# Mutating a nanobody against a Chryseobacterium endonuclease domain

The target is an endonuclease domain-containing protein from Chryseobacterium.

Target sequence: MIKKKRKLGILSEVLFWKQVRNRNFHHIDFDKQRIFGNYIVDFYVKSLGLVVEIDGESHDSKQEYDLERAKFLENLGLKIFRITDFDVKQNLSVAMNALENFIIEHWSS

Starting nanobody, numbered sequentially: QVQLQESGGGLVQPGGSLRLSCAASGTGVSMKLMGWYRQAPGKERELVASILGNGVANYAESVEGRFTISRDNVKNTLYLQMNSLKPEDTAMYYCRDVKTKSWGQGTQVTVSS

Folding the sequences together gives this model.
């Protein structure tokens, strides 16, 4: 099955990883490139069931594939936070603040 | 405006224990993502432990297994239980409410023989 390729922005994955690696983001433990079924997610937080995805531009935008993938992940009980490749490269501090707010709101009780 | 007041610091011998408290008061108290930070002389302030509103806690590697962060939502109070204290734990300890960006004034912990 497909195990490629959401590899649209290697630079943006590196930039995001530098923000969260070694528990640098609230000491939350992020894993990268985690496999769930036939899908590889960009970043995963086991303690929360949180997936963080960096979405790039794609000439073969597959709306059906993205819907099936999201449904699969959500059926596992995972929550998905999406950031654009552009925002990681150009607005990283804003993207990290949005992630912080997402975590606060979804794990407050 | 949220106000945070730390207490429980003091002088203790290596191997000893202390329990820090942080009482949150005022308007806008959220307790949604709380953290204990510390700053030793000549060093940058560092996050020691954090806790989310649902109770999920995370720790710096240097304190994991020795420190426990906890909260009392009835009293709006955050705690840090510090066991097996070492001289390198000597620092001013601060409470923070991340959502409101609020800081307390700190409580000094000194671990010395």
């Amino acid at each position: 099955m497909i195990k490629k390729k959401r590899k649209l922005g290697i630079l943006s994955e590196v930039l995001f990883w530098k923000q969260v690696r070694n528990r640098n983001f609230h000491h939350i433990d992020f894993d990268k490139q985690r496999i769930f079924g036939n899908y590889i997610v960009d970043f995963y937080v086991k303690s929360l069931g949180l997936v963080v995805e960096i979405d790039g531009e794609s000439h073969d935008s597959k709306q059906e594939y993205d819907l099936e993938r999201a449904k699969f992940l959500e059926n596992l009980g995972l929550k998905i936070f999406r950031i654009t490749d552009f925002d990681v490269k150009q607005n990283l501090s804003v993207a990290m603040n949005a992630l912080e707010n997402f975590i606060i709101e979804h794990w407050s009780s | 405006q949220v106000q945070l007041q730390e207490s429980g610091g003091g002088l203790v011998q290596p191997g000893g224990s202390l329990r820090l408290s942080c009482a949150a008061s005022g308007t806008g108290v959220s307790m949604k993502l709380m953290g204990w930070y510390r700053q030793a002389p000549g060093k940058e302030r560092e996050l020691v432990a954090s806790i989310l509103g649902n109770g999920v806690a995370n720790y710096a590697e240097s304190v994991e297994g020795r420190f426990t962060i906890s909260r009392d939502n009835v009293k709006n109070t955050l705690y840090l239980q510090m066991n097996s204290l070492k001289p390198e734990d000597t620092a001013m300890y601060y409470c923070r409410d991340v959502k409101t960006k609020s800081w307390g004034q700190g409580t000094q912990v000194t671990v010395s023989s």

Every structure and binding effect described here is predicted by computation, not measured.

## Trial 1: V56N

What happens when the nanobody's Val56, in CDR2, becomes asparagine?

Result: The design ranks better and becomes the parent. Both side chains lie against target Leu48, so the contacts do not explain the gain.

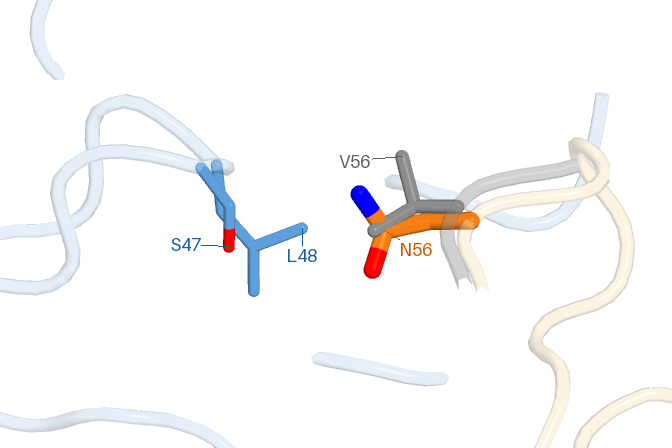
V56N near target Ser47 and Leu48, with the old side chain gray, the new one orange and target residues blue. These views use one predicted model apiece and draw its polar contacts as dashes; only those that persist from model to model count as bonds in the text.

## Trial 2: V98K

How does lysine compare with valine at CDR3 position 98?

Result: A predicted loss, so Val98 stays. Valine touches target His26 and Glu100. Lysine hydrogen-bonds to His26 but leaves Glu100, and the nanobody's Lys99 loses its salt bridge to target Glu105. The new bond may not repay these shifts.

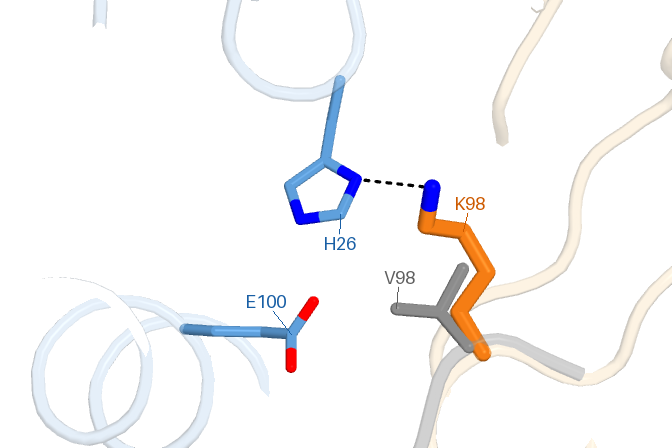
V98K with target His26 and Glu100.

## Trial 3: L52P

What does proline do in place of CDR2's Leu52?

Result: The mutant ranks far worse and is dropped. Leucine nestles against target Leu48 and Ile103, whereas the mutant cannot be placed reliably. Proline probably shortens that hydrophobic reach and constrains the backbone.

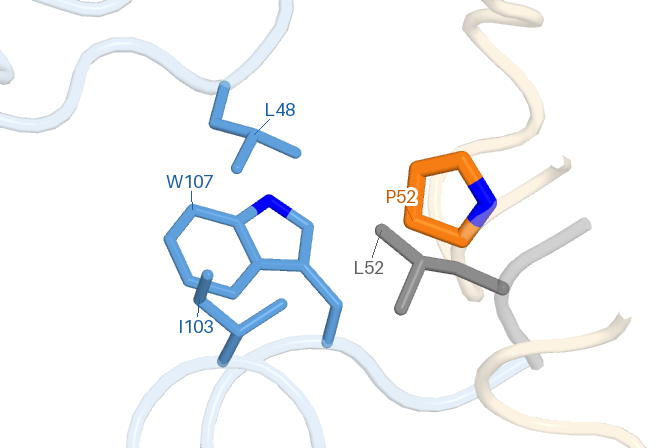
L52P with target Leu48, Ile103 and Trp107.

## Trial 4: K32W

How does the design respond to tryptophan at CDR1 position 32?

Result: It is far inferior by the score, and Lys32 remains. Lysine lies along target Ile104 and forms a salt bridge with Glu105. Tryptophan yields no dependable binding arrangement, perhaps because its rigid rings do not fit.

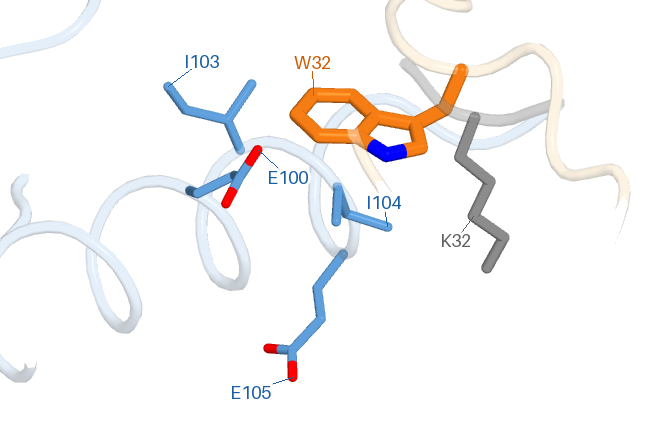
K32W with target Glu100, Ile103, Ile104 and Glu105.

## Trial 5: N56L

What follows from exchanging the nanobody's Asn56 for leucine?

Result: The modelled interaction gets weaker, so asparagine stays. Leucine keeps the contact with target Leu48 and adds Ser47, but the nanobody's Leu52 loses touch with Leu48. Since asparagine outranks both valine and leucine, this position seems to prefer polarity.

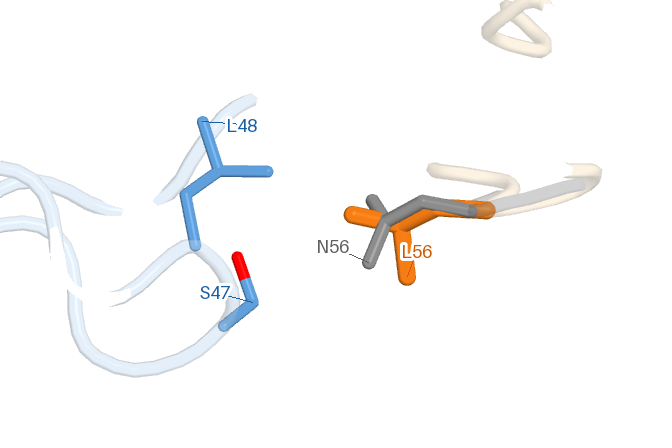
N56L with target Ser47 and Leu48.

## Trial 6: L52F

How does phenylalanine fare in place of the nanobody's Leu52?

Result: A large predicted loss, and the parent stands. Leucine's contacts with target Leu48 and Ile103 give way to an uncertain complex. Together with proline, this suggests that shape matters here as well as hydrophobicity.

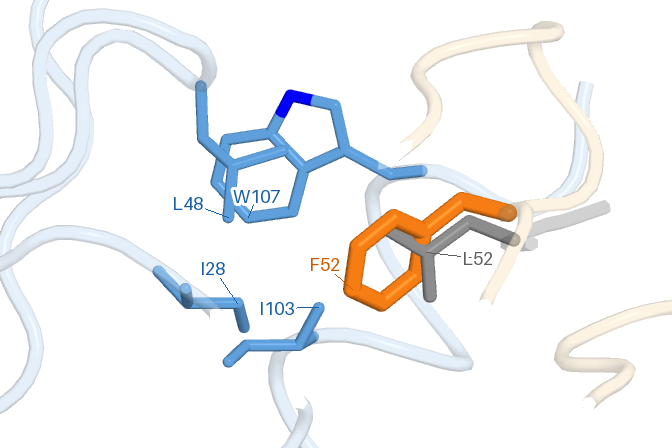
L52F with target Ile28, Leu48, Ile103 and Trp107.

## Trial 7: N58A

What is the effect of trimming CDR2's Asn58 to alanine?

Result: The mutation is expected to reduce affinity sharply and is discarded. Asparagine touches target His27 and Ile28, but alanine reaches only His27. The nanobody's Leu52 also parts from target Leu48, so the fit may loosen more widely.

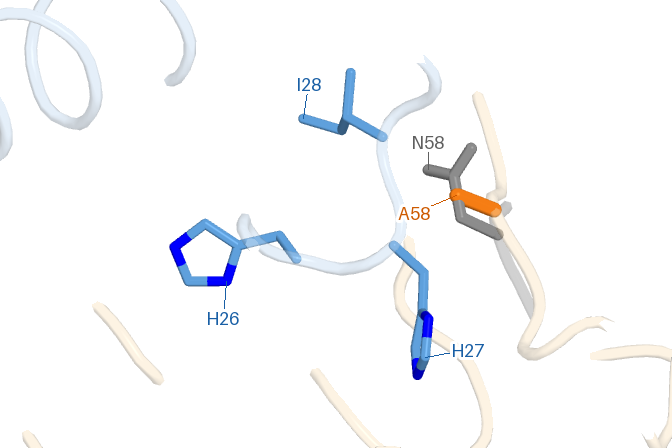
N58A with target His26, His27 and Ile28.

## Trial 8: N58D

And if the nanobody's Asn58 becomes aspartate?

Result: This ranks far worse, leaving Asn58 in place. No reliable complex emerges to replace the contacts with target His27 and Ile28. Aspartate is about the same size, so its charge, or the loss of the amide's hydrogen-bond donor, is the likely cause.

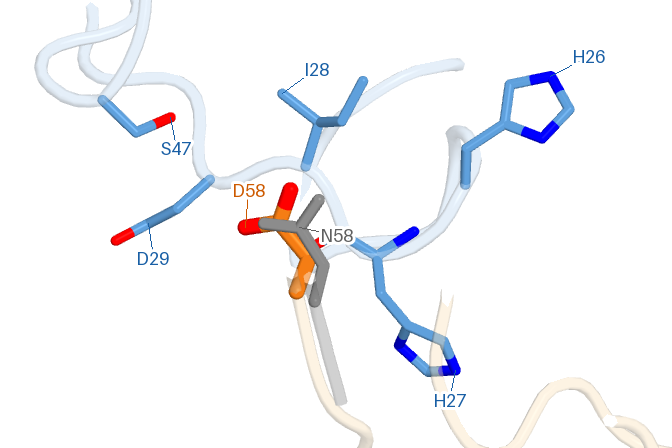
N58D with target His26, His27, Ile28, Asp29 and Ser47.

## Trial 9: K32A

What comes of shortening the nanobody's Lys32 to alanine?

Result: The ranking is essentially unchanged, and the parent is kept. Alanine only grazes target Ile104, and the salt bridges from nanobody positions 32 and 99 to target Glu105 vanish, while the nanobody's Ser50 settles against target His26. Those bridges appear dispensable, which points to bulk as tryptophan's problem in trial 4.

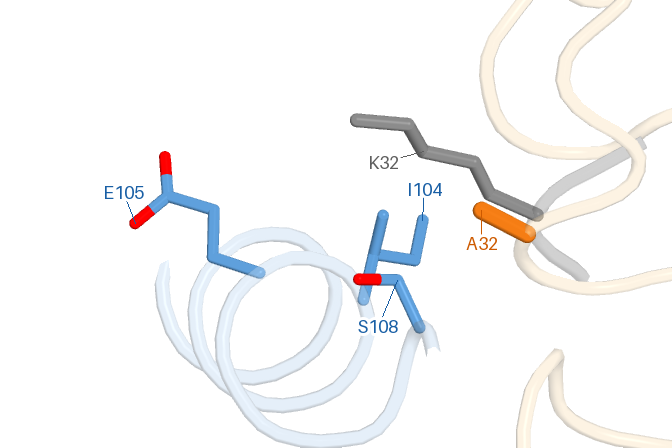
K32A with target Ile104, Glu105 and Ser108.

## Trial 10: G53E and Y59N

What do glutamate at 53 and asparagine at 59, both in CDR2, do together?

Result: The pair is inferior by the score, and neither is kept. Gly53 only brushes target Trp107, Ser108 and Ser109, whereas glutamate rests on both serines and hydrogen-bonds to Ser109's backbone. Asn59 preserves Tyr59's backbone bond to target Arg23.

However, the nanobody's Asn54 loses its backbone bond to target Trp107 and its contact with Ser109, and Lys99 loses its bridge to target Glu105. Glutamate may displace its neighbour, but the two mutations' effects cannot be separated.

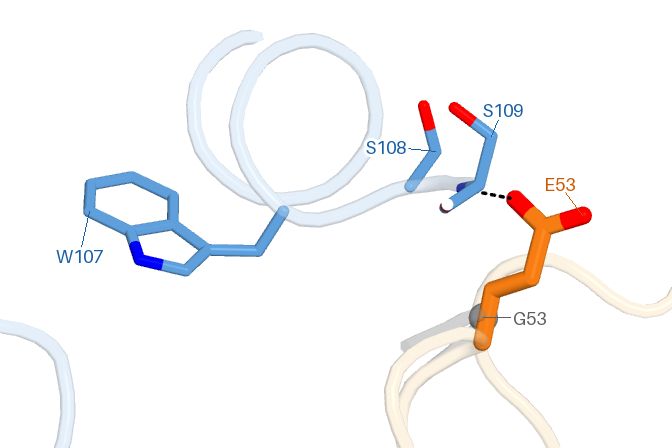
G53E with target Trp107, Ser108 and Ser109.

## Trial 11: G53F

What if the nanobody's Gly53 alone changes, to phenylalanine?

Result: The modelled interaction becomes much weaker, so glycine stays. Glycine skims target Trp107 through Ser109, while the mutant's placement is uncertain. A ring may obstruct that close approach.

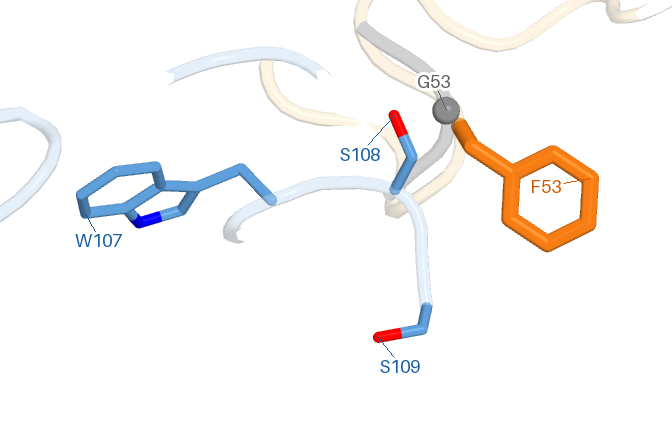
G53F with target Trp107, Ser108 and Ser109.

## Trial 12: N54V

How does valine perform in place of CDR2's Asn54?

Result: A large predicted loss leaves the parent unchanged. Asn54 lies against target Trp107 and Ser109 and bonds backbone to backbone with Trp107. Valine gives no trustworthy complex, possibly because branching next to the backbone disfavors the loop shape behind that bond.

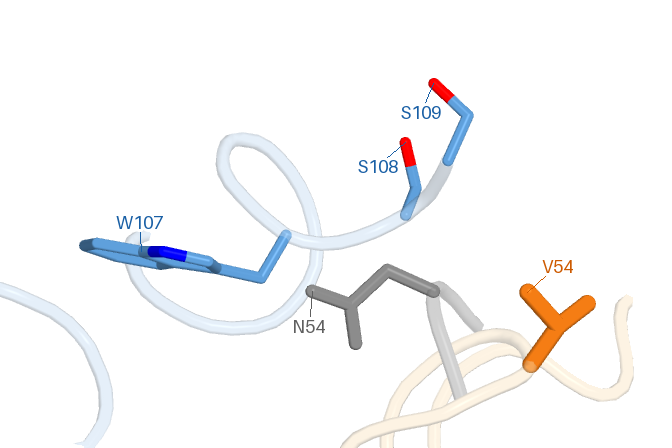
N54V laid onto the earlier design's pose, with target Trp107, Ser108 and Ser109.

## Trial 13: K32R and N54Y

What happens with arginine at nanobody position 32 and tyrosine at 54?

Result: The design ranks far worse, and both mutations are dropped. The parent's Lys32 meets target Ile104 and Glu105, and its Asn54 meets Trp107 and Ser109, but the mutant has no dependable placement. Trial 12 casts suspicion on position 54, though neither mutation is tested alone.

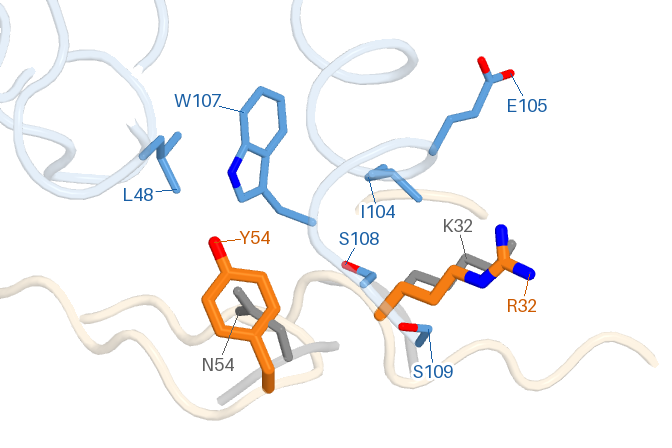
K32R and N54Y with target Leu48, Ile104, Glu105, Trp107, Ser108 and Ser109.

## Trial 14: L33M and S50T

How do methionine at CDR1 position 33 and threonine at CDR2 position 50 fare together?

Result: The pair is superior by the score and becomes the parent. Methionine touches target His26 and Ile104 as leucine does, and threonine retains serine's hydrogen bond to the His26 backbone. The nanobody's Val98 loses contact with His26. These contacts neither explain the gain nor assign it to one mutation.

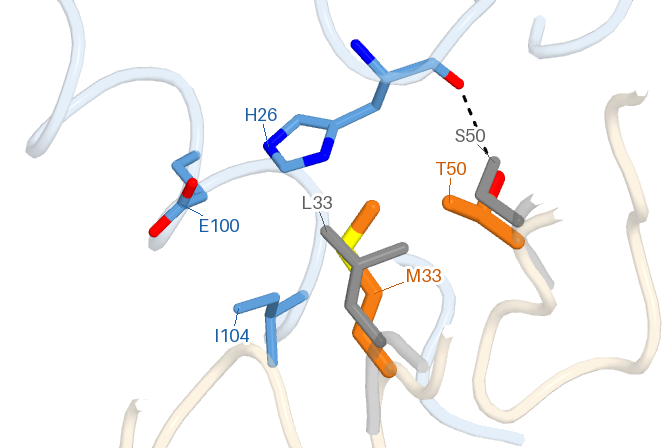
L33M and S50T with target His26, Glu100 and Ile104.

## Trial 15: M33L

What if the nanobody's Met33 returns to leucine while Thr50 remains?

Result: A large predicted loss, so methionine stays. Either residue touches target His26 and Ile104, and with leucine, the nanobody's Thr50 and Val98 even gain contact with His26. Met33 therefore matters, at least alongside Thr50, perhaps because its flexible, unbranched chain fits more comfortably.

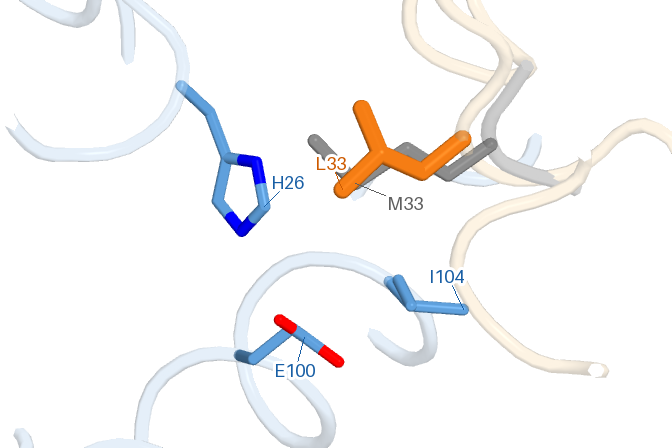
M33L with target His26, Glu100 and Ile104.

## Trial 16: G53H

How does histidine behave in place of the nanobody's Gly53?

Result: It ranks far worse and is discarded. In this parent, Gly53 forms a backbone hydrogen bond with target Trp107, but with histidine the complex is uncertain. A polar ring seems no easier to accommodate than phenylalanine.

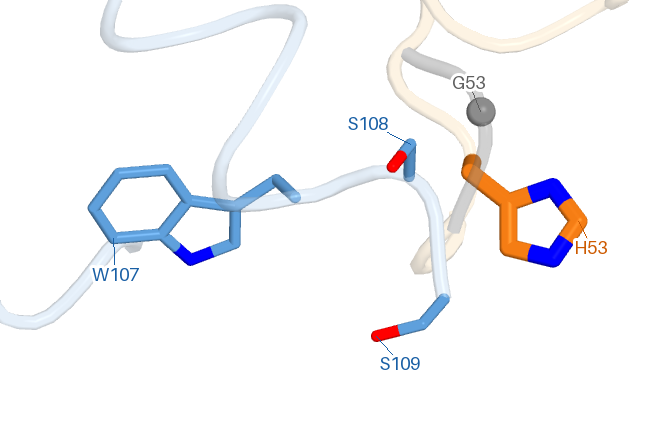
G53H with target Trp107, Ser108 and Ser109.

## Trial 17: G53Y

And what does tyrosine do at the same position?

Result: It is expected to reduce affinity greatly, so Gly53 remains. Tyrosine touches target Ser108, but the backbone bond to Trp107 disappears, and the nanobody's Asn54 leaves target Ser109. Every replacement tried at 53 fits the idea that a sizeable side chain disturbs this backbone pairing.

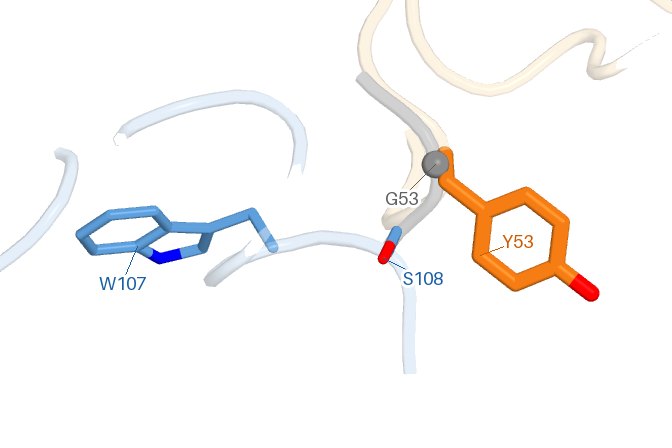
G53Y with target Trp107 and Ser108.

## Trial 18: T50D

What is the effect of aspartate in place of the nanobody's Thr50?

Result: The modelled interaction gets stronger, making this the new parent. Threonine hydrogen-bonds to the backbone of target His26, whereas aspartate bonds to the histidine itself and rests against it. A carboxylate suits an imidazole hydrogen-bond donor, which may explain the gain.

Elsewhere, the nanobody's Lys32 adds close contact with target Glu105, while its Asn56 and Asn58 lose touch with target Leu48 and Ile28, respectively.

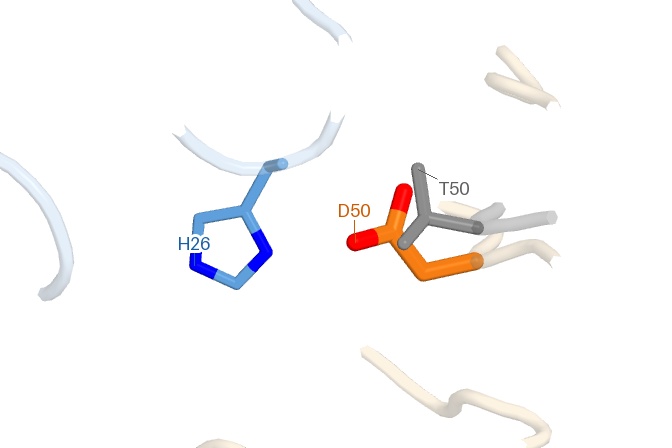
T50D with target His26.

## Trial 19: N54V

How does valine at nanobody position 54 fare with Met33 and Asp50 present?

Result: It is again far inferior by the score, and Asn54 stays. The parent's contacts with target Trp107 and Ser109, including the backbone bond, give way to an unreliable complex. The preference for asparagine over valine holds in both backgrounds.

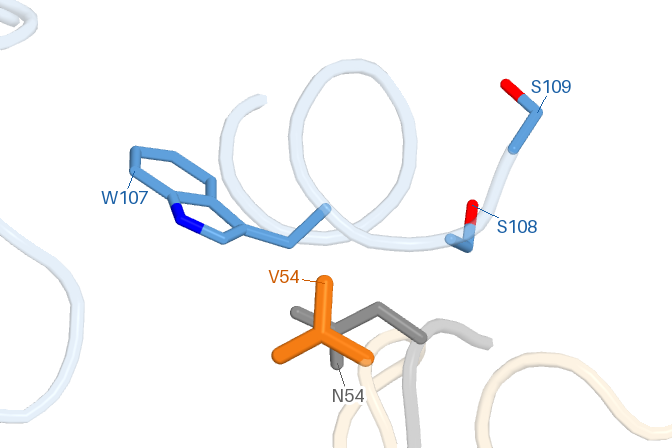
N54V with target Trp107, Ser108 and Ser109.

## The final design

The best design, from trial 18, carries L33M, S50D and V56N relative to the start. It ranks far better than the starting nanobody, and its interface is predicted with confidence.

Final sequence: QVQLQESGGGLVQPGGSLRLSCAASGTGVSMKMMGWYRQAPGKERELVADILGNGNANYAESVEGRFTISRDNVKNTLYLQMNSLKPEDTAMYYCRDVKTKSWGQGTQVTVSS

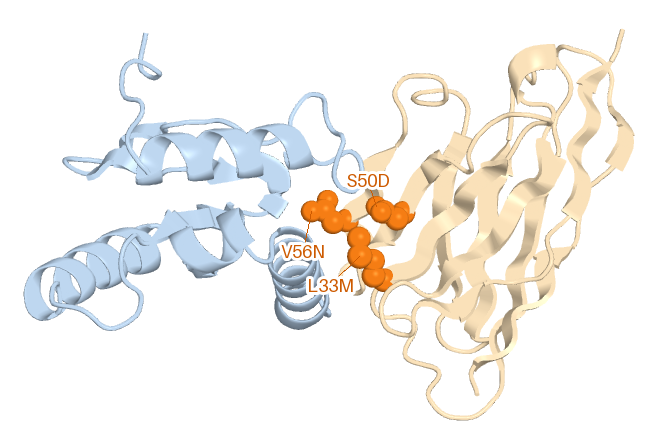
The final complex, with the target pale blue, the nanobody pale orange and side chains that differ from the start as orange spheres.

## What this target wants

Around target His26, the predictions favor a nanobody with aspartate at 50 for hydrogen bonding and flexible methionine at 33, which also reaches target Ile104. Nearby, they prefer valine to lysine at 98, and asparagine to alanine or aspartate at 58, beside target His27.

At target Trp107, they favor backbone pairing through the nanobody's Gly53 and Asn54, with Leu52 supplying hydrophobic contact to target Ile103 and Trp107. Position 56 does best with polar asparagine, which in the final model hydrogen-bonds to the backbone of target Ser47.

The final model also places the nanobody's Leu47 against target His26 and His27, and pairs its Glu64, Lys99 and Lys101 with target Arg23, Glu105 and Glu100, respectively. These positions are never mutated, so their importance is untested.

The predictions disfavor rings at nanobody position 53, valine at 54, proline or phenylalanine at 52, and tryptophan at 32, where alanine is tolerated. They also disfavor adding contacts at the expense of the backbone pairing with target Trp107.